# A nanobody against MraZ, substitution by substitution

The target is the transcriptional regulator MraZ from Actinomycetota.

Target sequence: MFFGEYEHAIDDKSRLTLPARFRDAMAGGVVLAKGLDGSVDVYPRATWEMNVVERIGRLDPLLPDTRLLQRHFFGGASEDTPDKQGRVHLPAALVRHGKLAKEVTVVGNYDHLEIWDRAAWAERLERIEGSADNVAQRLAEQHG

Starting nanobody, numbered sequentially along the chain: EVQLVESGGGLVQAGGSLRLSCVASGITFLSKYMAWYRQPPGNERDWVATIYTGGADYADSVKGRFTVSRDNAKNTLYLQMNSLEPEDTATYYCWDLGRQIWGQGTLVTVSS

Predicted structure:
Amino acid sequence: MFFGEYEHAIDDKSRLTLPARFRDAMAGGVVLAKGLDGSVDVYPRATWEMNVVERIGRLDPLLPDTRLLQRHFFGGASEDTPDKQGRVHLPAALVRHGKLAKEVTVVGNYDHLEIWDRAAWAERLERIEGSADNVAQRLAEQHG
Amino acid sequence: EVQLVESGGGLVQAGGSLRLSCVASGITFLSKYMAWYRQPPGNERDWVATIYTGGADYADSVKGRFTVSRDNAKNTLYLQMNSLEPEDTATYYCWDLGRQIWGQGTLVTVSS
């Protein structure tokens, strides 16, 4: 399971060192893919195949929503194997999707990692904090 | 410019076997996420199998009888179909999940 936030940087060869505590889980290979909210996601390959390919790959591509999801997830996916230092290569298309500068935050999200531009992640956390109190209050009022 | 061309269809007796091929052209490599679909006469297109690096998934109706495989050097996807039944009669299409392109289809007819 993947938890926590880790500040990292992309090197001059477009590689990112994965947090050391996650290297064993990623050693069998990874898939880098576009996240739905503007992150670059990193999955263990087996998790990607079980949770993404199995679910989305069998959908009816005559439906426009299926084509959108398949193009989003599979059109930009990149398989890699971390090197001995735990580094993965970030393809230019994924760097553009995430709008990643050199400084990034790697965020654990249970079964995968998310790579965020560091400034964008800080901004997102501020918006989440501001919205969560309002949502919690509205949900409490609905039960009254 | 990218094209997928299926071949290997034909008439076969029930219990027989066929191997379908899907050759990709206009690209330097076959996509990692490829699938087979089939359309029985007068019916909707149904999912058959999806192949990926770690293996493949199959529809329940073909599991154990059909095997999808690939040859990346030839940019070719295969579907080995064994123990064919009349209900396997359909036009078979390959599908590139990432590029979102279909082949033209190859007809398989299984006679009883």

All structures and binding effects here come from computation, not measurement.

## D57V

D57V, in CDR2, is predicted to bind better than the starting design. The aspartate lies against target E54, whereas valine packs on target E49, V53 and E54. Removing an acid from beside two glutamates and adding nonpolar contact probably both help. Binder W47 and T50 also gain packing, although several contacts are lost, including a hydrogen bond from binder Y37 to the target backbone. This variant becomes the running best.

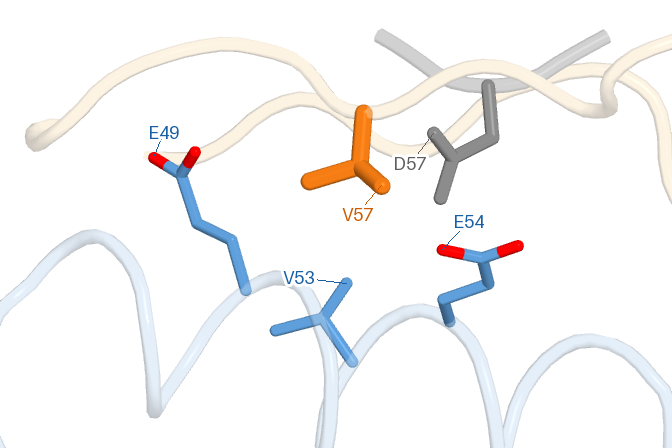
D57V beside target E49, V53 and E54, with the old side chain gray, the new one orange and target residues blue. Dashes in these pictures mark polar contacts in a single prediction; the text goes by what most predictions agree on, which may be fewer bonds.

## Y52F

With Y52F in CDR2, computed binding falls sharply. The tyrosine rests on target W48, E49 and E79 and hydrogen bonds to E49, while the phenylalanine variant has no reliable pose. Only a hydroxyl separates the two, which suggests that its hydrogen bond matters.

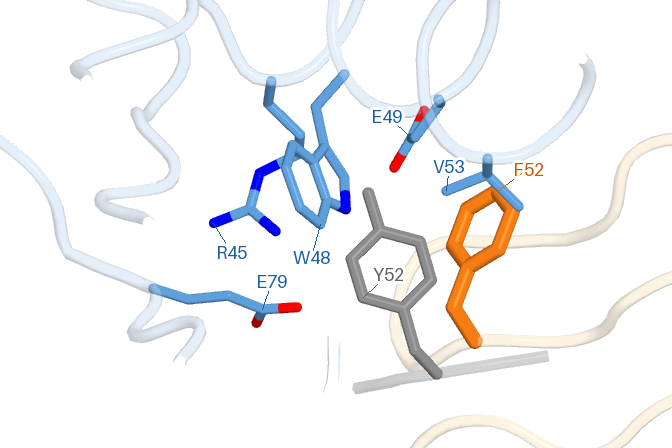
Y52F with target R45, W48, E49, V53 and E79.

## G54W + A56H

The CDR2 pair G54W + A56H scores level with the running best. Both original residues only graze the target. Tryptophan spreads over target G29, V30, R45, E79 and D80, and its backbone hydrogen bonds to that arginine, but histidine finds no lasting partner. Binder T53 loses its hydrogen bond to target E79, and binder E44 comes near target D60, a like charge. Gains and losses may cancel, and the pair is not kept.

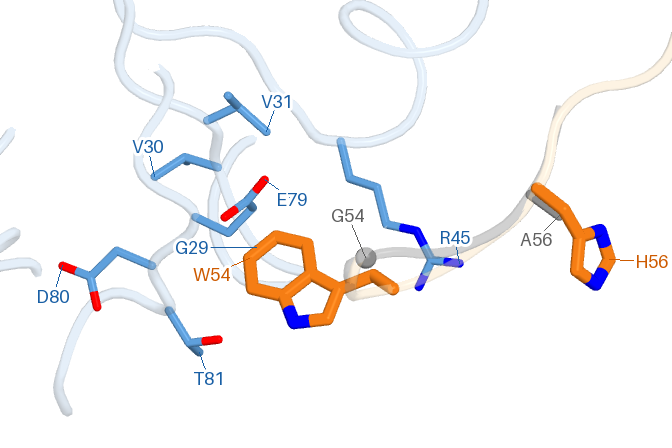
G54W + A56H with target G29, V30, V31, R45, E79, D80 and T81.

## V57P

V57P is predicted to destabilize the complex substantially. Proline keeps the valine's contacts with target E49 and V53 but loses E54. Binder Y33 and T53 both lose hydrogen bonds to target E79, while the backbone of binder G54 gains one. Proline's constrained backbone may shift the neighboring loop.

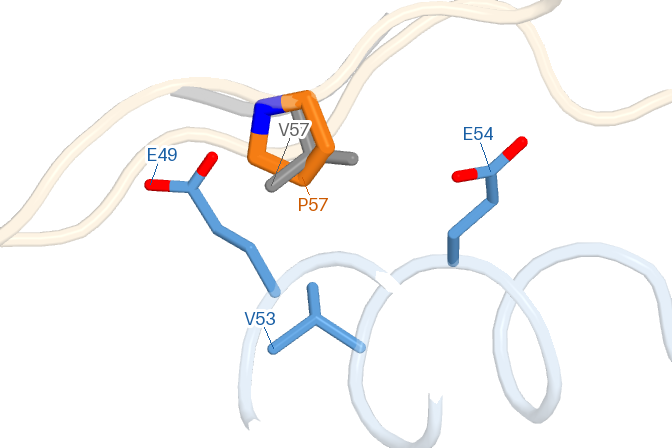
V57P with target E49, V53 and E54.

## G54S + V57D

G54S + V57D scores far below the running best, and no dependable pose emerges. The variant trades valine's packing for the original acid near target E49 and E54, undoing the earlier gain. Serine, replacing a glycine that hardly touches the target, may add a cost of its own.

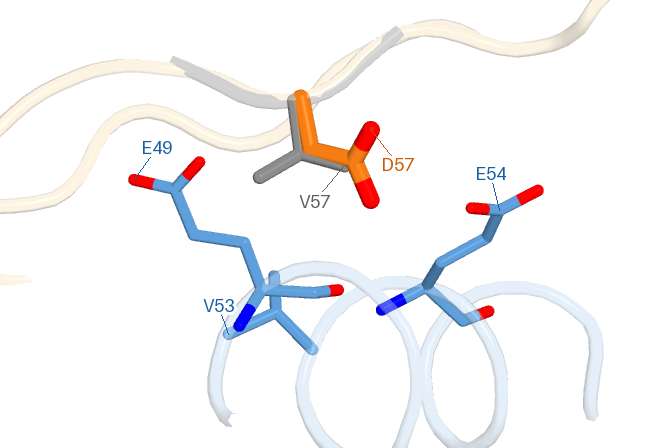
V57D, overlaid on the earlier design's pose, with target E49, V53 and E54.

## Y33F

In CDR1, Y33F is predicted to bind worse. Phenylalanine still packs on target F74, but the tyrosine's hydrogen bonds to target W48 and E79 disappear, and binder E44 approaches the like-charged target D60. The ring alone seems insufficient at a site offering both nonpolar and polar partners.

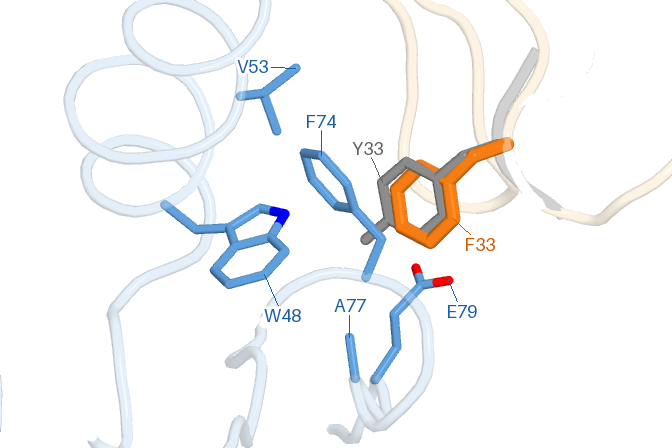
Y33F with target W48, V53, F74, A77 and E79.

## Y52K

Y52K is far inferior by the score, and its placement on the target is uncertain. A positive charge might seem suited to target E49 and E79, but a flexible lysine probably cannot reproduce the tyrosine's combination of ring packing and a well-placed hydrogen bond.

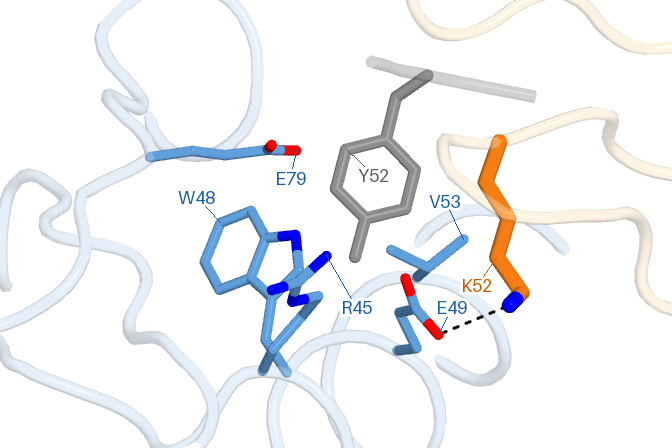
Y52K with target R45, W48, E49, V53 and E79.

## V57F

Computed binding drops steeply with V57F, and the variant has no convincing pose. Valine fits against target E49, V53 and E54, where an aromatic ring may be too bulky. Nonpolar character alone does not appear to be enough.

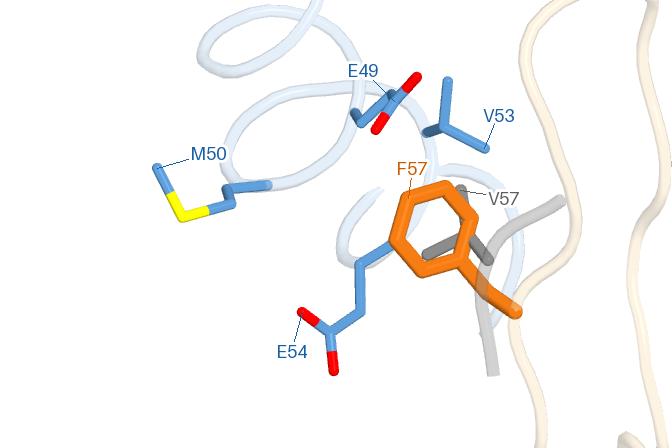
V57F with target E49, M50, V53 and E54.

## G98V + Q100P

Together, the CDR3 substitutions G98V + Q100P are predicted to stabilize the complex. Glycine makes no consistent contact, whereas valine packs on target F74 and G75. Proline touches only target R67, giving up the glutamine's packing on R71 and its hydrogen bonds to Q70 and R71. Binder W95 gains contact with target P61 and L62, while binder W47 and W102 lose packing on target R58 and P61, respectively. New nonpolar contact and a stiffer loop may outweigh the losses. Both substitutions join D57V in the running best.

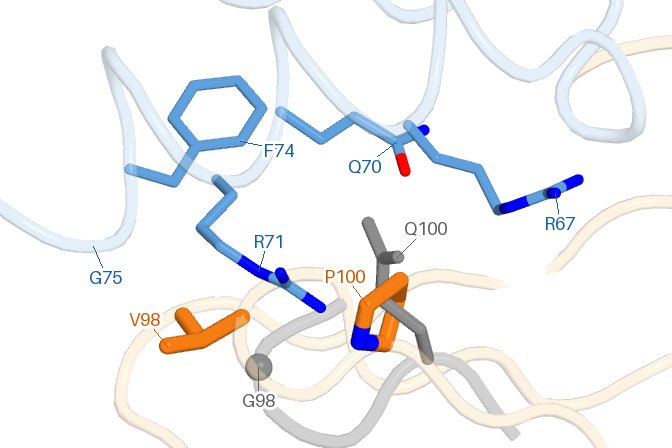
G98V + Q100P with target R67, Q70, R71, F74 and G75.

## K32R + Y52H

K32R + Y52H, spanning CDR1 and CDR2, scores below the running best. Arginine hydrogen bonds to the backbone of target A77, which lysine only brushes. Histidine hydrogen bonds to target E49 and E79 and packs on target R45, but lacks the tyrosine's contact with target W48. That loss could matter more than the added polar contacts, though neither substitution is tested alone.

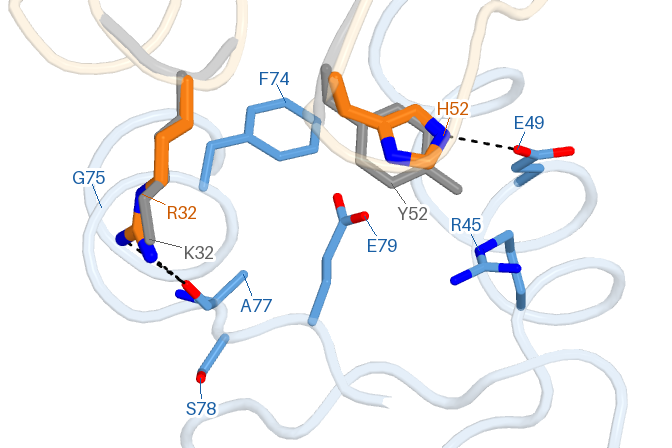
K32R + Y52H with target R45, E49, F74, G75, A77, S78 and E79.

## K32S + Y33W

The CDR1 pair K32S + Y33W is predicted to bind much worse, with no trustworthy pose. The lysine makes little contact, but the tyrosine hydrogen bonds to target W48 and E79 and packs on W48, F74 and A77. A larger ring without the hydroxyl is the likelier cause, although losing a positive charge near target E79 could contribute.

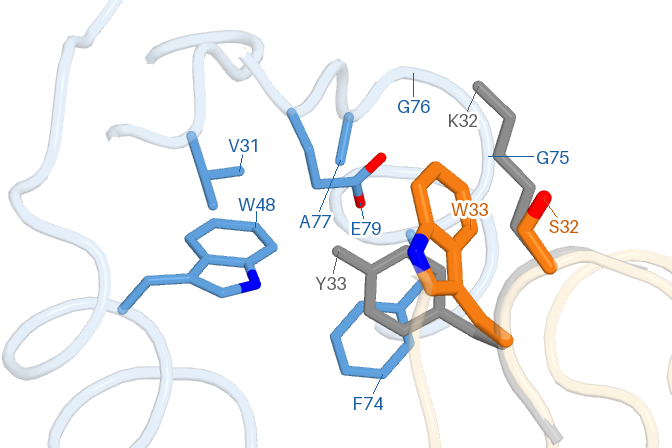
K32S + Y33W, overlaid on the earlier design's pose, with target V31, W48, F74, G75, G76, A77 and E79.

## P100Q

Restoring glutamine with P100Q sends computed binding down. It hydrogen bonds to the backbone of target R67 and reaches R71, and elsewhere new polar contacts include a salt bridge between binder D60 and target R58. However, binder W95 moves from target P61 and L62 to R67, and binder V98 loses target F74. This reversal shows that proline contributes when V98 is present, probably by holding CDR3 in a shape that supports nonpolar packing.

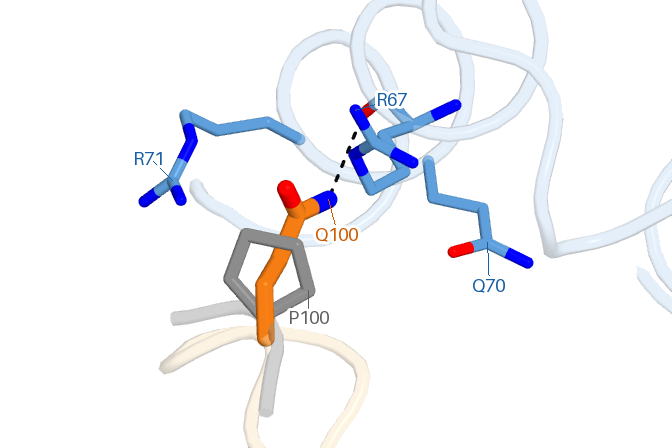
P100Q with target R67, Q70 and R71.

## G54R + L97I

G54R + L97I is markedly inferior by the score and yields no reliable pose. It places a long, charged side chain near target R45 and E79 and reshapes the CDR3 residue that packs on target Q70 and F74. Repulsion from the target arginine or a poorer fit of isoleucine could be responsible, and their effects cannot be separated.

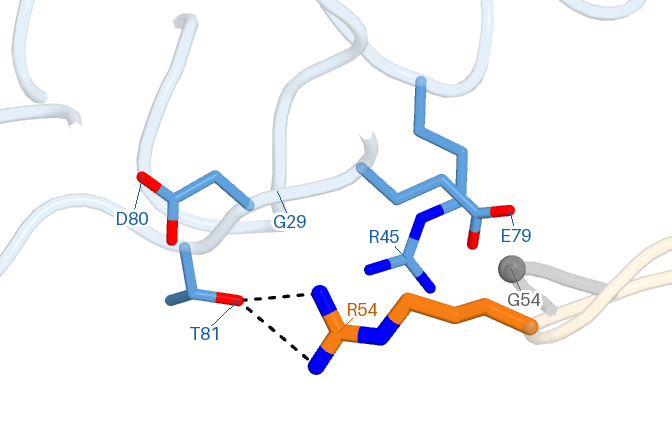
G54R with target G29, R45, E79, D80 and T81.

## T53H

T53H, in CDR2, leaves computed binding essentially unchanged. Histidine packs on target E79, which threonine only skims in the running best, but the extra contact brings no evident benefit. It is not carried forward.

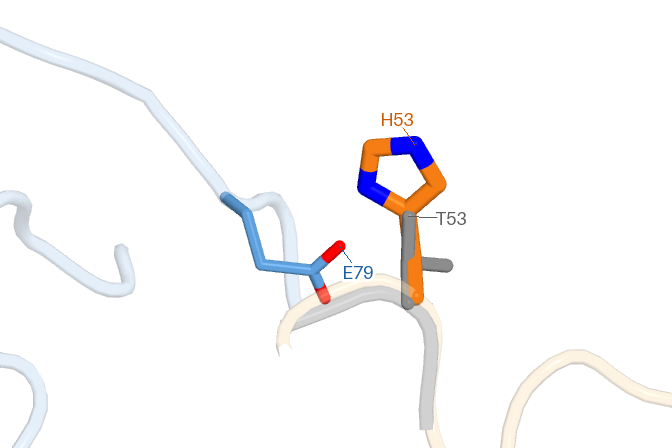
T53H with target E79.

## T53S + G55H

The CDR2 pair T53S + G55H scores above the running best. Serine packs on target E79 and hydrogen bonds to it. Histidine replaces a glycine that scarcely reaches target E49, and it both packs on and hydrogen bonds to target R45. Binder K32 also gains a salt bridge with target E79. These polar contacts plausibly suit this charged patch, though the credit belongs to the pair, and both are kept.

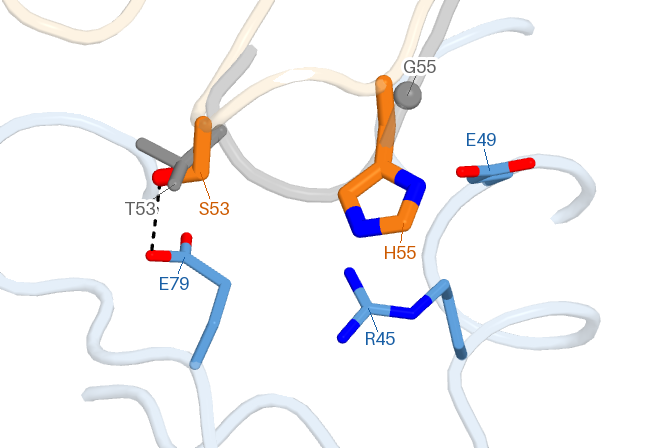
T53S + G55H with target R45, E49 and E79.

## The final design

The best design overall carries T53S + G55H + D57V + G98V + Q100P. It is predicted to bind far better than the start, with a confidently modelled interface.

Final sequence: EVQLVESGGGLVQAGGSLRLSCVASGITFLSKYMAWYRQPPGNERDWVATIYSGHAVYADSVKGRFTVSRDNAKNTLYLQMNSLEPEDTATYYCWDLVRPIWGQGTLVTVSS

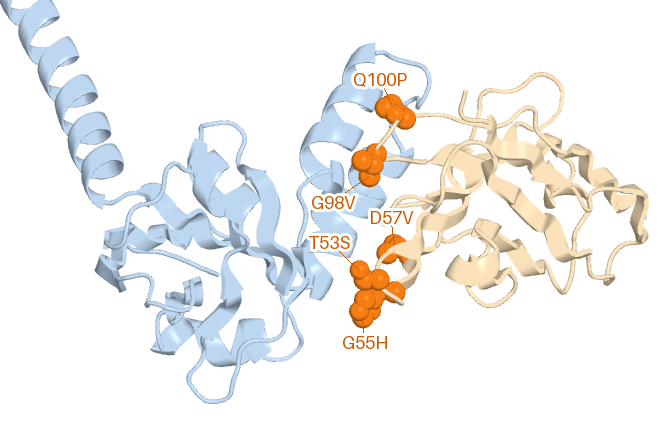
The final complex, with the target pale blue, the binder pale orange and side chains that differ from the start as orange spheres.

## What MraZ wants from a binder

The predictions favor tyrosines at binder positions 33 and 52, combining ring packing around target W48 and F74 with hydrogen bonds to target W48, E49 and E79. Every variant replacing either scores lower. Around these, binder K32, S53 and H55 supply polar partners for target E79 and R45. Position 57 favors a compact nonpolar side chain, valine, against target E49, V53 and E54.

In CDR3, the favored arrangement puts W95 on target P61 and L62, L97 on target Q70 and F74, and V98 on target F74 and G75. Proline at 100 appears to support this packing.

The predictions argue against removing either tyrosine hydroxyl, placing an acid, proline or phenylalanine at 57, and restoring glutamine at 100 alongside V98. Glycine remains the cautious choice at 54, where replacements appear only in pairs and none brings a gain. Added contacts are a poor guide when they displace the tyrosine interactions or the CDR3 packing.